The target is a DNA-binding transcriptional regulator of the XRE family from Verrucomicrobiaceae, and the sequence used may be just one domain of it. Its site is a largely helical surface, where nonpolar residues lie beside acidic ones.

Target sequence: MERALVLILKRERERVGISATKLAEQIGISRTTITHLENDDARPTFWVLRKIAAGLKVDISECVVEALEAEVKAKPNKKR

The binder is a nanobody, starting from: EVQLVESGGGLVQAGGSLRLSCVASGINVSTSLLAWYRQPPGNERDWVATITPKRTSYADSVKGRFTVSRDNAKNTLYLQMNSLEPEDTATYYCWDLKSDIWGQGTLVTVSS

Here is the predicted structure of the unmutated complex.
Amino acid sequence: MERALVLILKRERERVGISATKLAEQIGISRTTITHLENDDARPTFWVLRKIAAGLKVDISECVVEALEAEVKAKPNKKR
Amino acid sequence: EVQLVESGGGLVQAGGSLRLSCVASGINVSTSLLAWYRQPPGNERDWVATITPKRTSYADSVKGRFTVSRDNAKNTLYLQMNSLEPEDTATYYCWDLKSDIWGQGTLVTVSS
Repeated sequence: MERALVLILKRERERVGISATKLAEQIGISRTTITHLENDDARPTFWVLRKIAAGLKVDISECVVEALEAEVKAKPNKKR
Repeated sequence: EVQLVESGGGLVQAGGSLRLSCVASGINVSTSLLAWYRQPPGNERDWVATITPKRTSYADSVKGRFTVSRDNAKNTLYLQMNSLEPEDTATYYCWDLKSDIWGQGTLVTVSS
């Protein structure tokens, strides 16, 4: 679920056309935090993901549902 | 402190129905993302259904048979399970996204 959620938020950032740097400035976190999670170099906390979603003006709950549905169809391991 | 307590599990014949409850404290079910998972004997925990303030979503294996709902006044999440099959045999858990807290689980056994 976590990786699928990060990829959904990355897709939304790219669709809006905002750079990781600009998004980080708008929501008050380091650029490195965003780039590391997008590159699978760090595990995100939920509060970081909520800040990213808020900055992109997307509903984090809808993103989580999409991530859960995607993992089931991809023959997932169901994570805690 | 967030606490989730499942109940309503038991033994039921194939084709039967059960309604599970998850009583929550420390969160408000009306504004939460809550989910049902199940763990069949000897297997990993599988996602079953999710409810958000906006909608519900289901795993393909349970669509049309299971319905998730909530009672905001009782701060309780429900799972209505109809047309039960032996493959539905599992321990059922409720889960809160924000806190990452699980309930203790309730065992559902479906026999032929």

Numbering runs sequentially along each chain, with no antibody scheme. All structures and binding effects here come from computation, not measurement.

At the start, the binder's L33 (CDR1) rests on target S61 and V64, and its L97 (CDR3) on target F46 and V64. Its framework W47 covers target L68, E69 and V72. In CDR2, T52 touches target S61, K54 and R55 form salt bridges with target D59, E62 and E69, and S57 hydrogen-bonds to that same E69.

When L97F is introduced, the predicted complex is tighter. The ring keeps leucine's contacts with target F46 and V64 and adds L5, R50 and I60, while binder W95, K98 and D100 also come into contact. A broad aromatic side chain probably fills this mostly nonpolar patch more completely. The mutant becomes the working design.

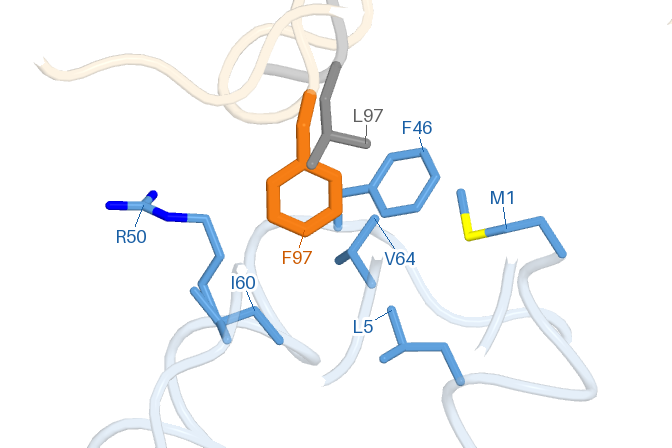
L97F among target M1, L5, F46, R50, I60 and V64, with the old side chain gray, the new one orange and target residues blue. Only one of the repeated predictions is pictured each time, with dashes for its possible hydrogen bonds; the text follows the consensus of the predictions, so the two can differ.

With K98Y in place, predicted binding is about the same as for the working design. Lysine at this CDR3 position lies against target R50, and tyrosine reaches I60 as well. The extra contact brings no evident gain, so K98 stays.

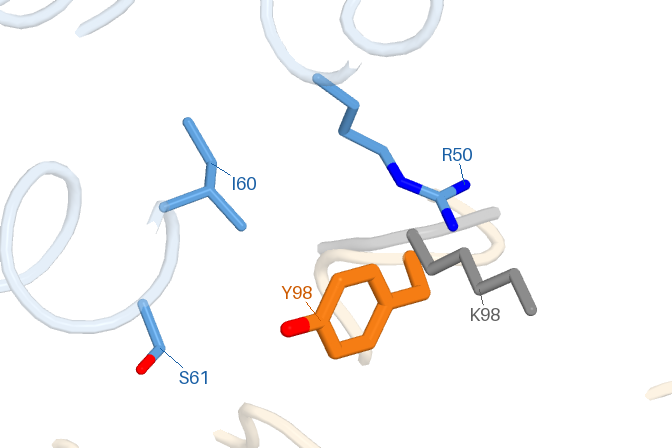
K98Y beside target R50, I60 and S61.

Once the L33W+S57H+F97V mutant is considered, binding is expected to fall sharply. No reliable pose emerges. Tryptophan may crowd target S61 and V64, histidine may disrupt the hydrogen bond to E69, and valine may underfill the patch around F46, but their effects cannot be separated.

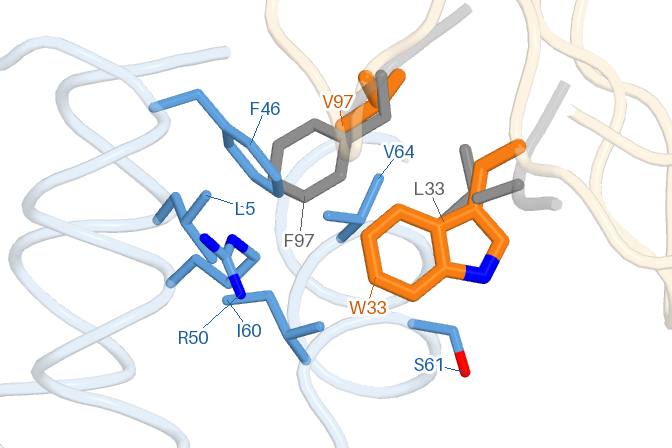
F97V and L33W with target L5, F46, R50, I60, S61 and V64.

In the screen, T50V is predicted to strengthen binding. Threonine at this CDR2 position only grazes target V65 and L68, whereas valine settles against both. Exchanging a hydroxyl for a methyl preserves the shape and likely suits these nonpolar neighbours better. Although binder K98 stops packing against target R50, V50 joins the working design.

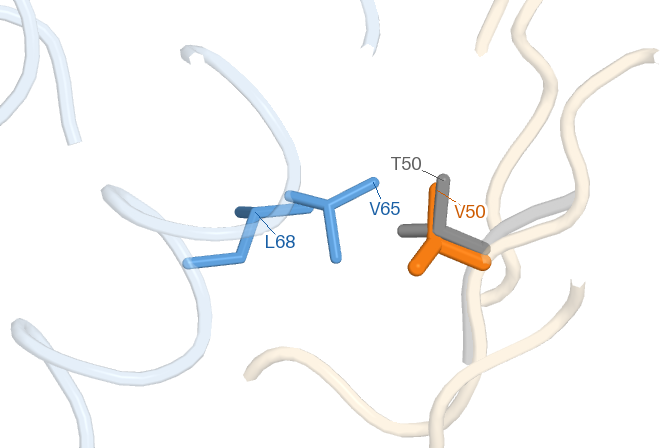
T50V next to target V65 and L68.

When W95S is introduced, the modelled complex is much weaker. The CDR3 tryptophan lies against target M1 and F46, and serine holds no lasting contact. Binder F97 picks up M1 but loses R50, binder L33 leaves S61, and the bridge from binder R55 to E69 breaks. The large ring seems to support the surrounding interface too.

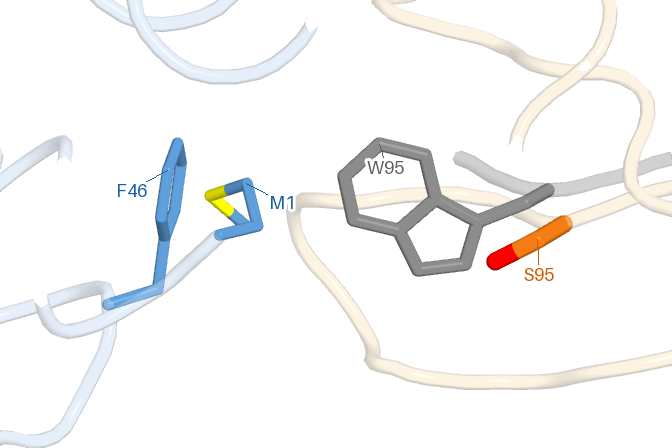
W95S near target M1 and F46.

With K54L in place, predicted binding matches that of the working design. The salt bridge to target D59 disappears, and leucine scarcely reaches that residue. The charge pair apparently contributes little, as is common when water competes for both partners. K54 is retained.

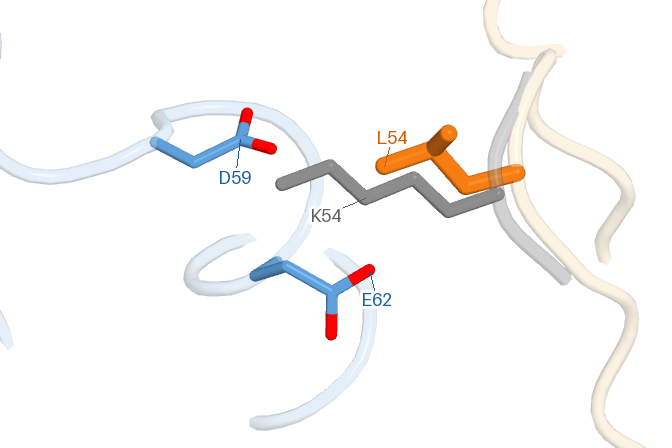
K54L facing target D59 and E62.

For the S57T mutant, binding is expected to decrease. Threonine leans on target V65 instead of making serine's hydrogen bond to E69, and binder R55 also loses its bridge to E69. The added methyl may turn the hydroxyl away from the carboxylate.

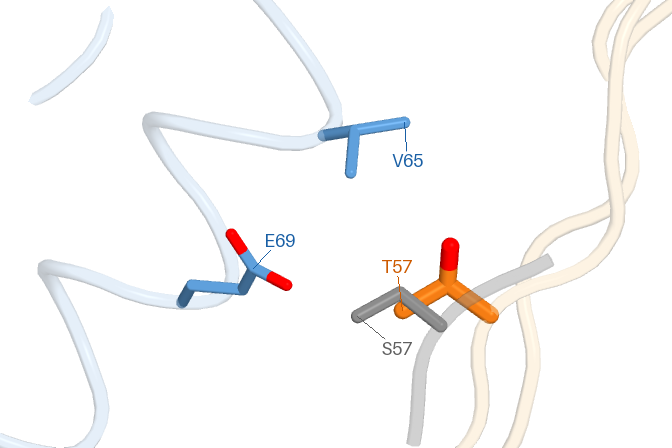
S57T with target V65 and E69.

The F97K swap is predicted to weaken binding severely. No dependable pose is found, whereas phenylalanine touches target L5, F46, R50, I60 and V64. Burying a positive charge among nonpolar residues, next to an arginine, is probably too costly.

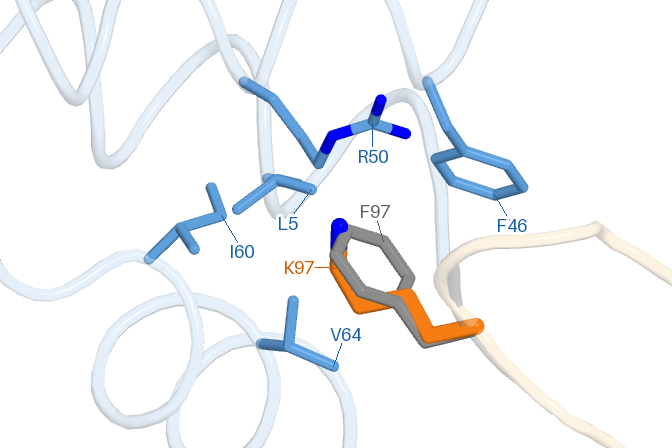
F97K laid onto the earlier design's pose, among target L5, F46, R50, I60 and V64.

When L33F+S57A+D100Y is introduced, the predicted complex is weaker. The pose shifts, with binder F33 adding target F46 and I60, and binder Y100 leaving F46 to hydrogen-bond with target E2 and the P44 backbone. Alanine at 57 touches target V65 but cannot hydrogen-bond to E69. Binder V50 loses V65, W95 loses F46, and R55 loses its E69 bridge. The new contacts seem not to repay these losses, though no single swap can be blamed.

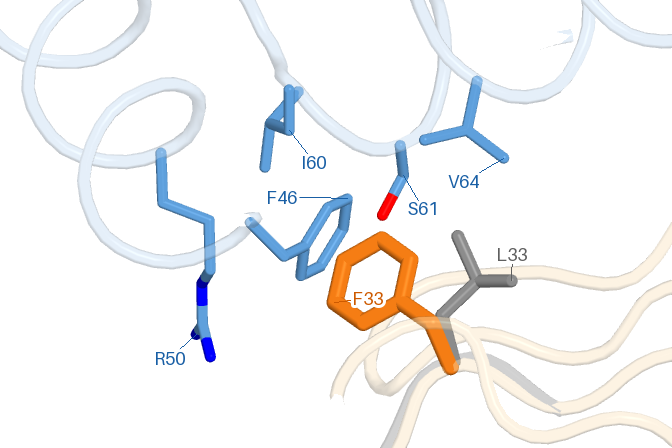
L33F with target F46, R50, I60, S61 and V64, the old binder laid onto the new pose.

With D100V in place, computed binding is weaker than for the working design. Aspartate at this CDR3 position rests against target F46, while valine makes no persistent contact. A new hydrogen bond from binder W47 to the target L68 backbone does not compensate. Valine's branched shape may fit poorly here, despite its nonpolar character.

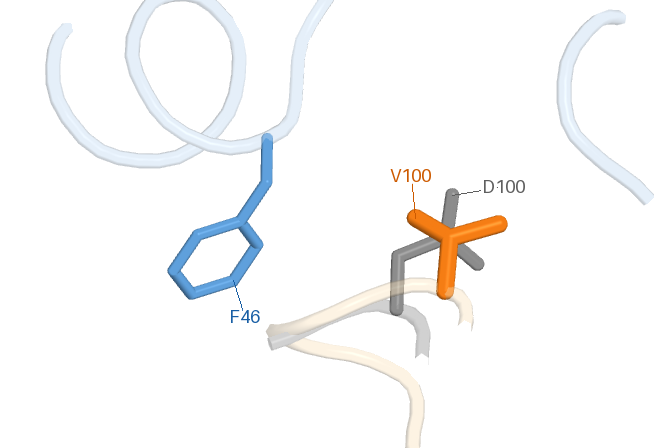
D100V beside target F46.

Once S57Y is considered, binding is expected to drop steeply. The mutant has no convincing pose. Tyrosine still offers a hydroxyl, but at the end of a bulky ring that probably cannot fit where serine meets target E69.

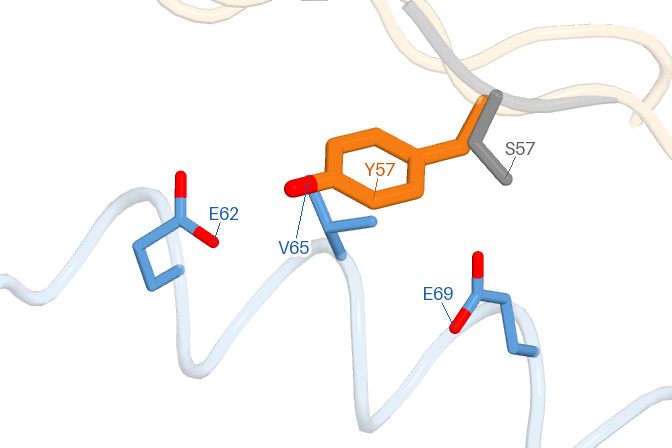
S57Y laid onto the earlier design's pose, near target E62, V65 and E69.

In the screen, L33I+K98L+D100N is predicted to strengthen binding. Isoleucine keeps target S61 and V64 and adds I60. Where lysine made a backbone hydrogen bond to target R50, leucine lies against target W47 and R50, and removes a positive charge near that arginine. Asparagine preserves the contact with target F46. Binder F97 trades R50 for M1, and binder R55 gives up its E69 bridge, which therefore looks dispensable. This mutant alone cannot apportion the credit, and all three swaps enter the working design.

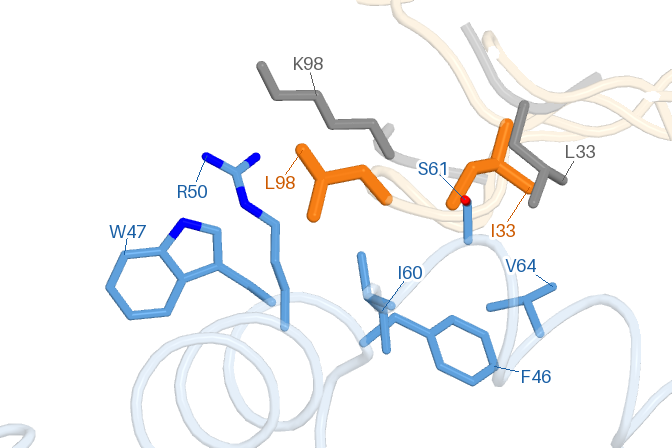
L33I and K98L with target F46, W47, R50, I60, S61 and V64.

When T52S+F97N+L98G is introduced, the modelled complex is far weaker. Serine only brushes target S61, E62 and V65, asparagine keeps just F46 and V64, and glycine loses target W47 and R50. Binder W95 and N100 also leave F46. Binder K54 and R55 gain contacts with the target's glutamates, but these apparently cannot replace the nonpolar packing.

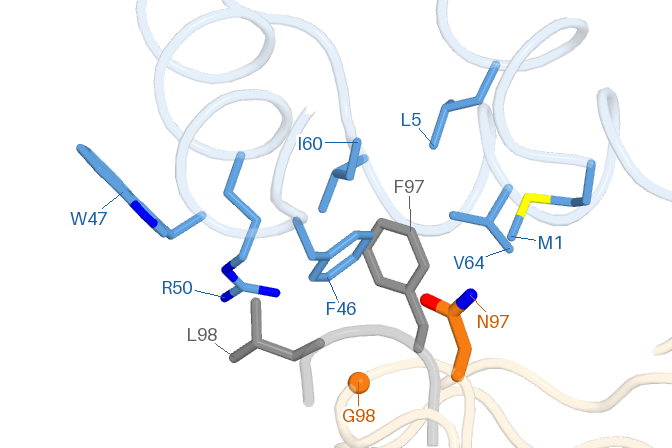
F97N and L98G among target M1, L5, F46, W47, R50, I60 and V64.

With I33H+T52H+K54L in place, predicted binding is much weaker than for the working design. No trustworthy pose remains. K54L was neutral alone in an earlier background, so suspicion falls on the histidines, which bring polar rings to where compact side chains meet target I60, S61 and V64.

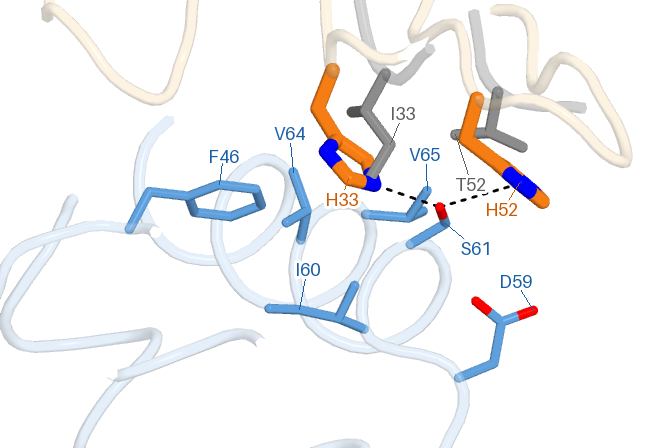
I33H and T52H with target F46, D59, I60, S61, V64 and V65.

For the T52Q mutant, binding is expected to decrease greatly. The binder cannot be placed with confidence. Threonine sits directly against target S61, and there may be no room for the longer glutamine.

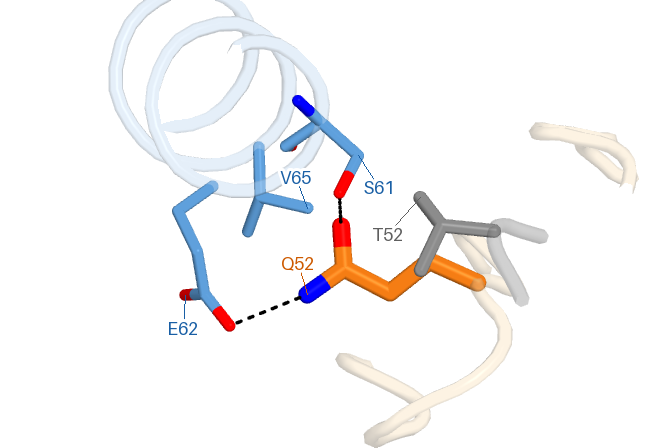
T52Q near target S61, E62 and V65.

The I33Y+R55M+F97L mutant is predicted to bind far more weakly. Tyrosine abandons target I60, S61 and V64 for F46. Methionine touches target S61, E62 and V65 but cannot keep the E62 salt bridge, and leucine at 97 loses target L5 and I60. Binder W95 leaves F46, and binder L98 moves there from target W47 and R50. The loss at 97 fits the earlier advantage of phenylalanine, though the other swaps may share the blame.

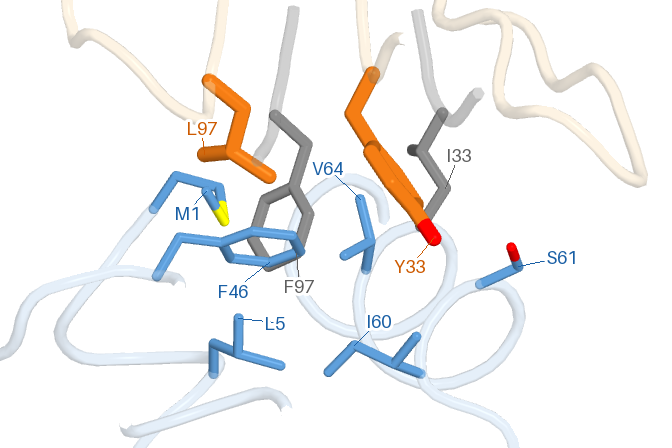
F97L and I33Y with target M1, L5, F46, I60, S61 and V64.

When I33L is introduced, the predicted complex is weaker. Leucine keeps target S61 and V64 but loses I60, and the return of binder R55's bridge to E69 does not offset this. The two side chains are isomers, so isoleucine's branching probably matters, and L33I likely contributed to the earlier three-swap gain.

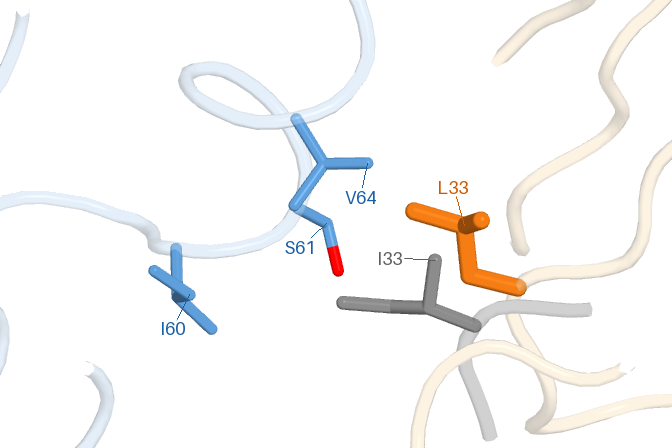
I33L against target I60, S61 and V64.

With N100D in place, predicted binding is level with the working design. Both side chains rest against target F46, suggesting that their shared shape matters more than charge. N100 stays.

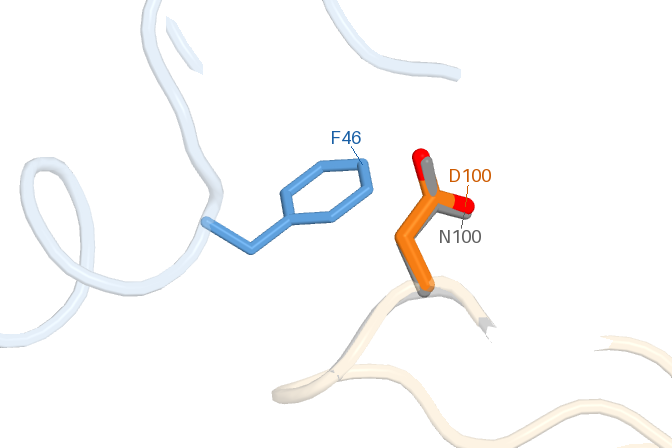
N100D beside target F46.

The best design overall carries L33I+T50V+L97F+K98L+D100N and is predicted to bind far better than the start, with a confidently modelled interface.

Final sequence: EVQLVESGGGLVQAGGSLRLSCVASGINVSTSILAWYRQPPGNERDWVAVITPKRTSYADSVKGRFTVSRDNAKNTLYLQMNSLEPEDTATYYCWDFLSNIWGQGTLVTVSS

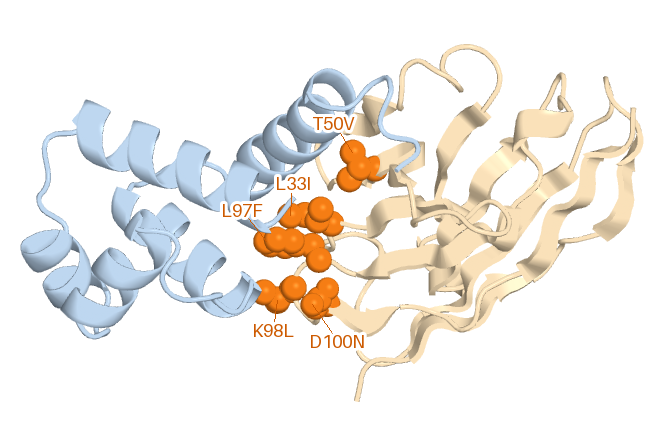
The whole final complex, with the target pale blue, the binder pale orange and side chains that differ from the start as orange spheres.

For this target, the predictions favor a well-fitted nonpolar core. Binder F97 spans target M1, L5, F46, I60 and V64, with binder W95 alongside on M1 and F46, and both positions appear to need large aromatic side chains. Isoleucine is preferred at binder 33, reaching target I60, and valine at binder 50, against target L68. Binder W47 covers target L68, E69 and V72 but is never varied, and binder L98 fits against target W47 and R50, though its own benefit is not isolated.

Around that core, the predictions favor small polar side chains on the binder: threonine at 52 against target S61, serine at 57 bonded to target E69, and asparagine or aspartate at 100 beside target F46. Salt bridges seem secondary, since those to target D59 and E69 can be lost without evident cost, while the one from binder R55 to E62 is never tested alone. The swaps to avoid are charge or reduced size at 97, a small residue at 95, extra bulk at 52 or 57, and valine at 100. Rings at 33 are also suspect, although they appear only alongside other swaps.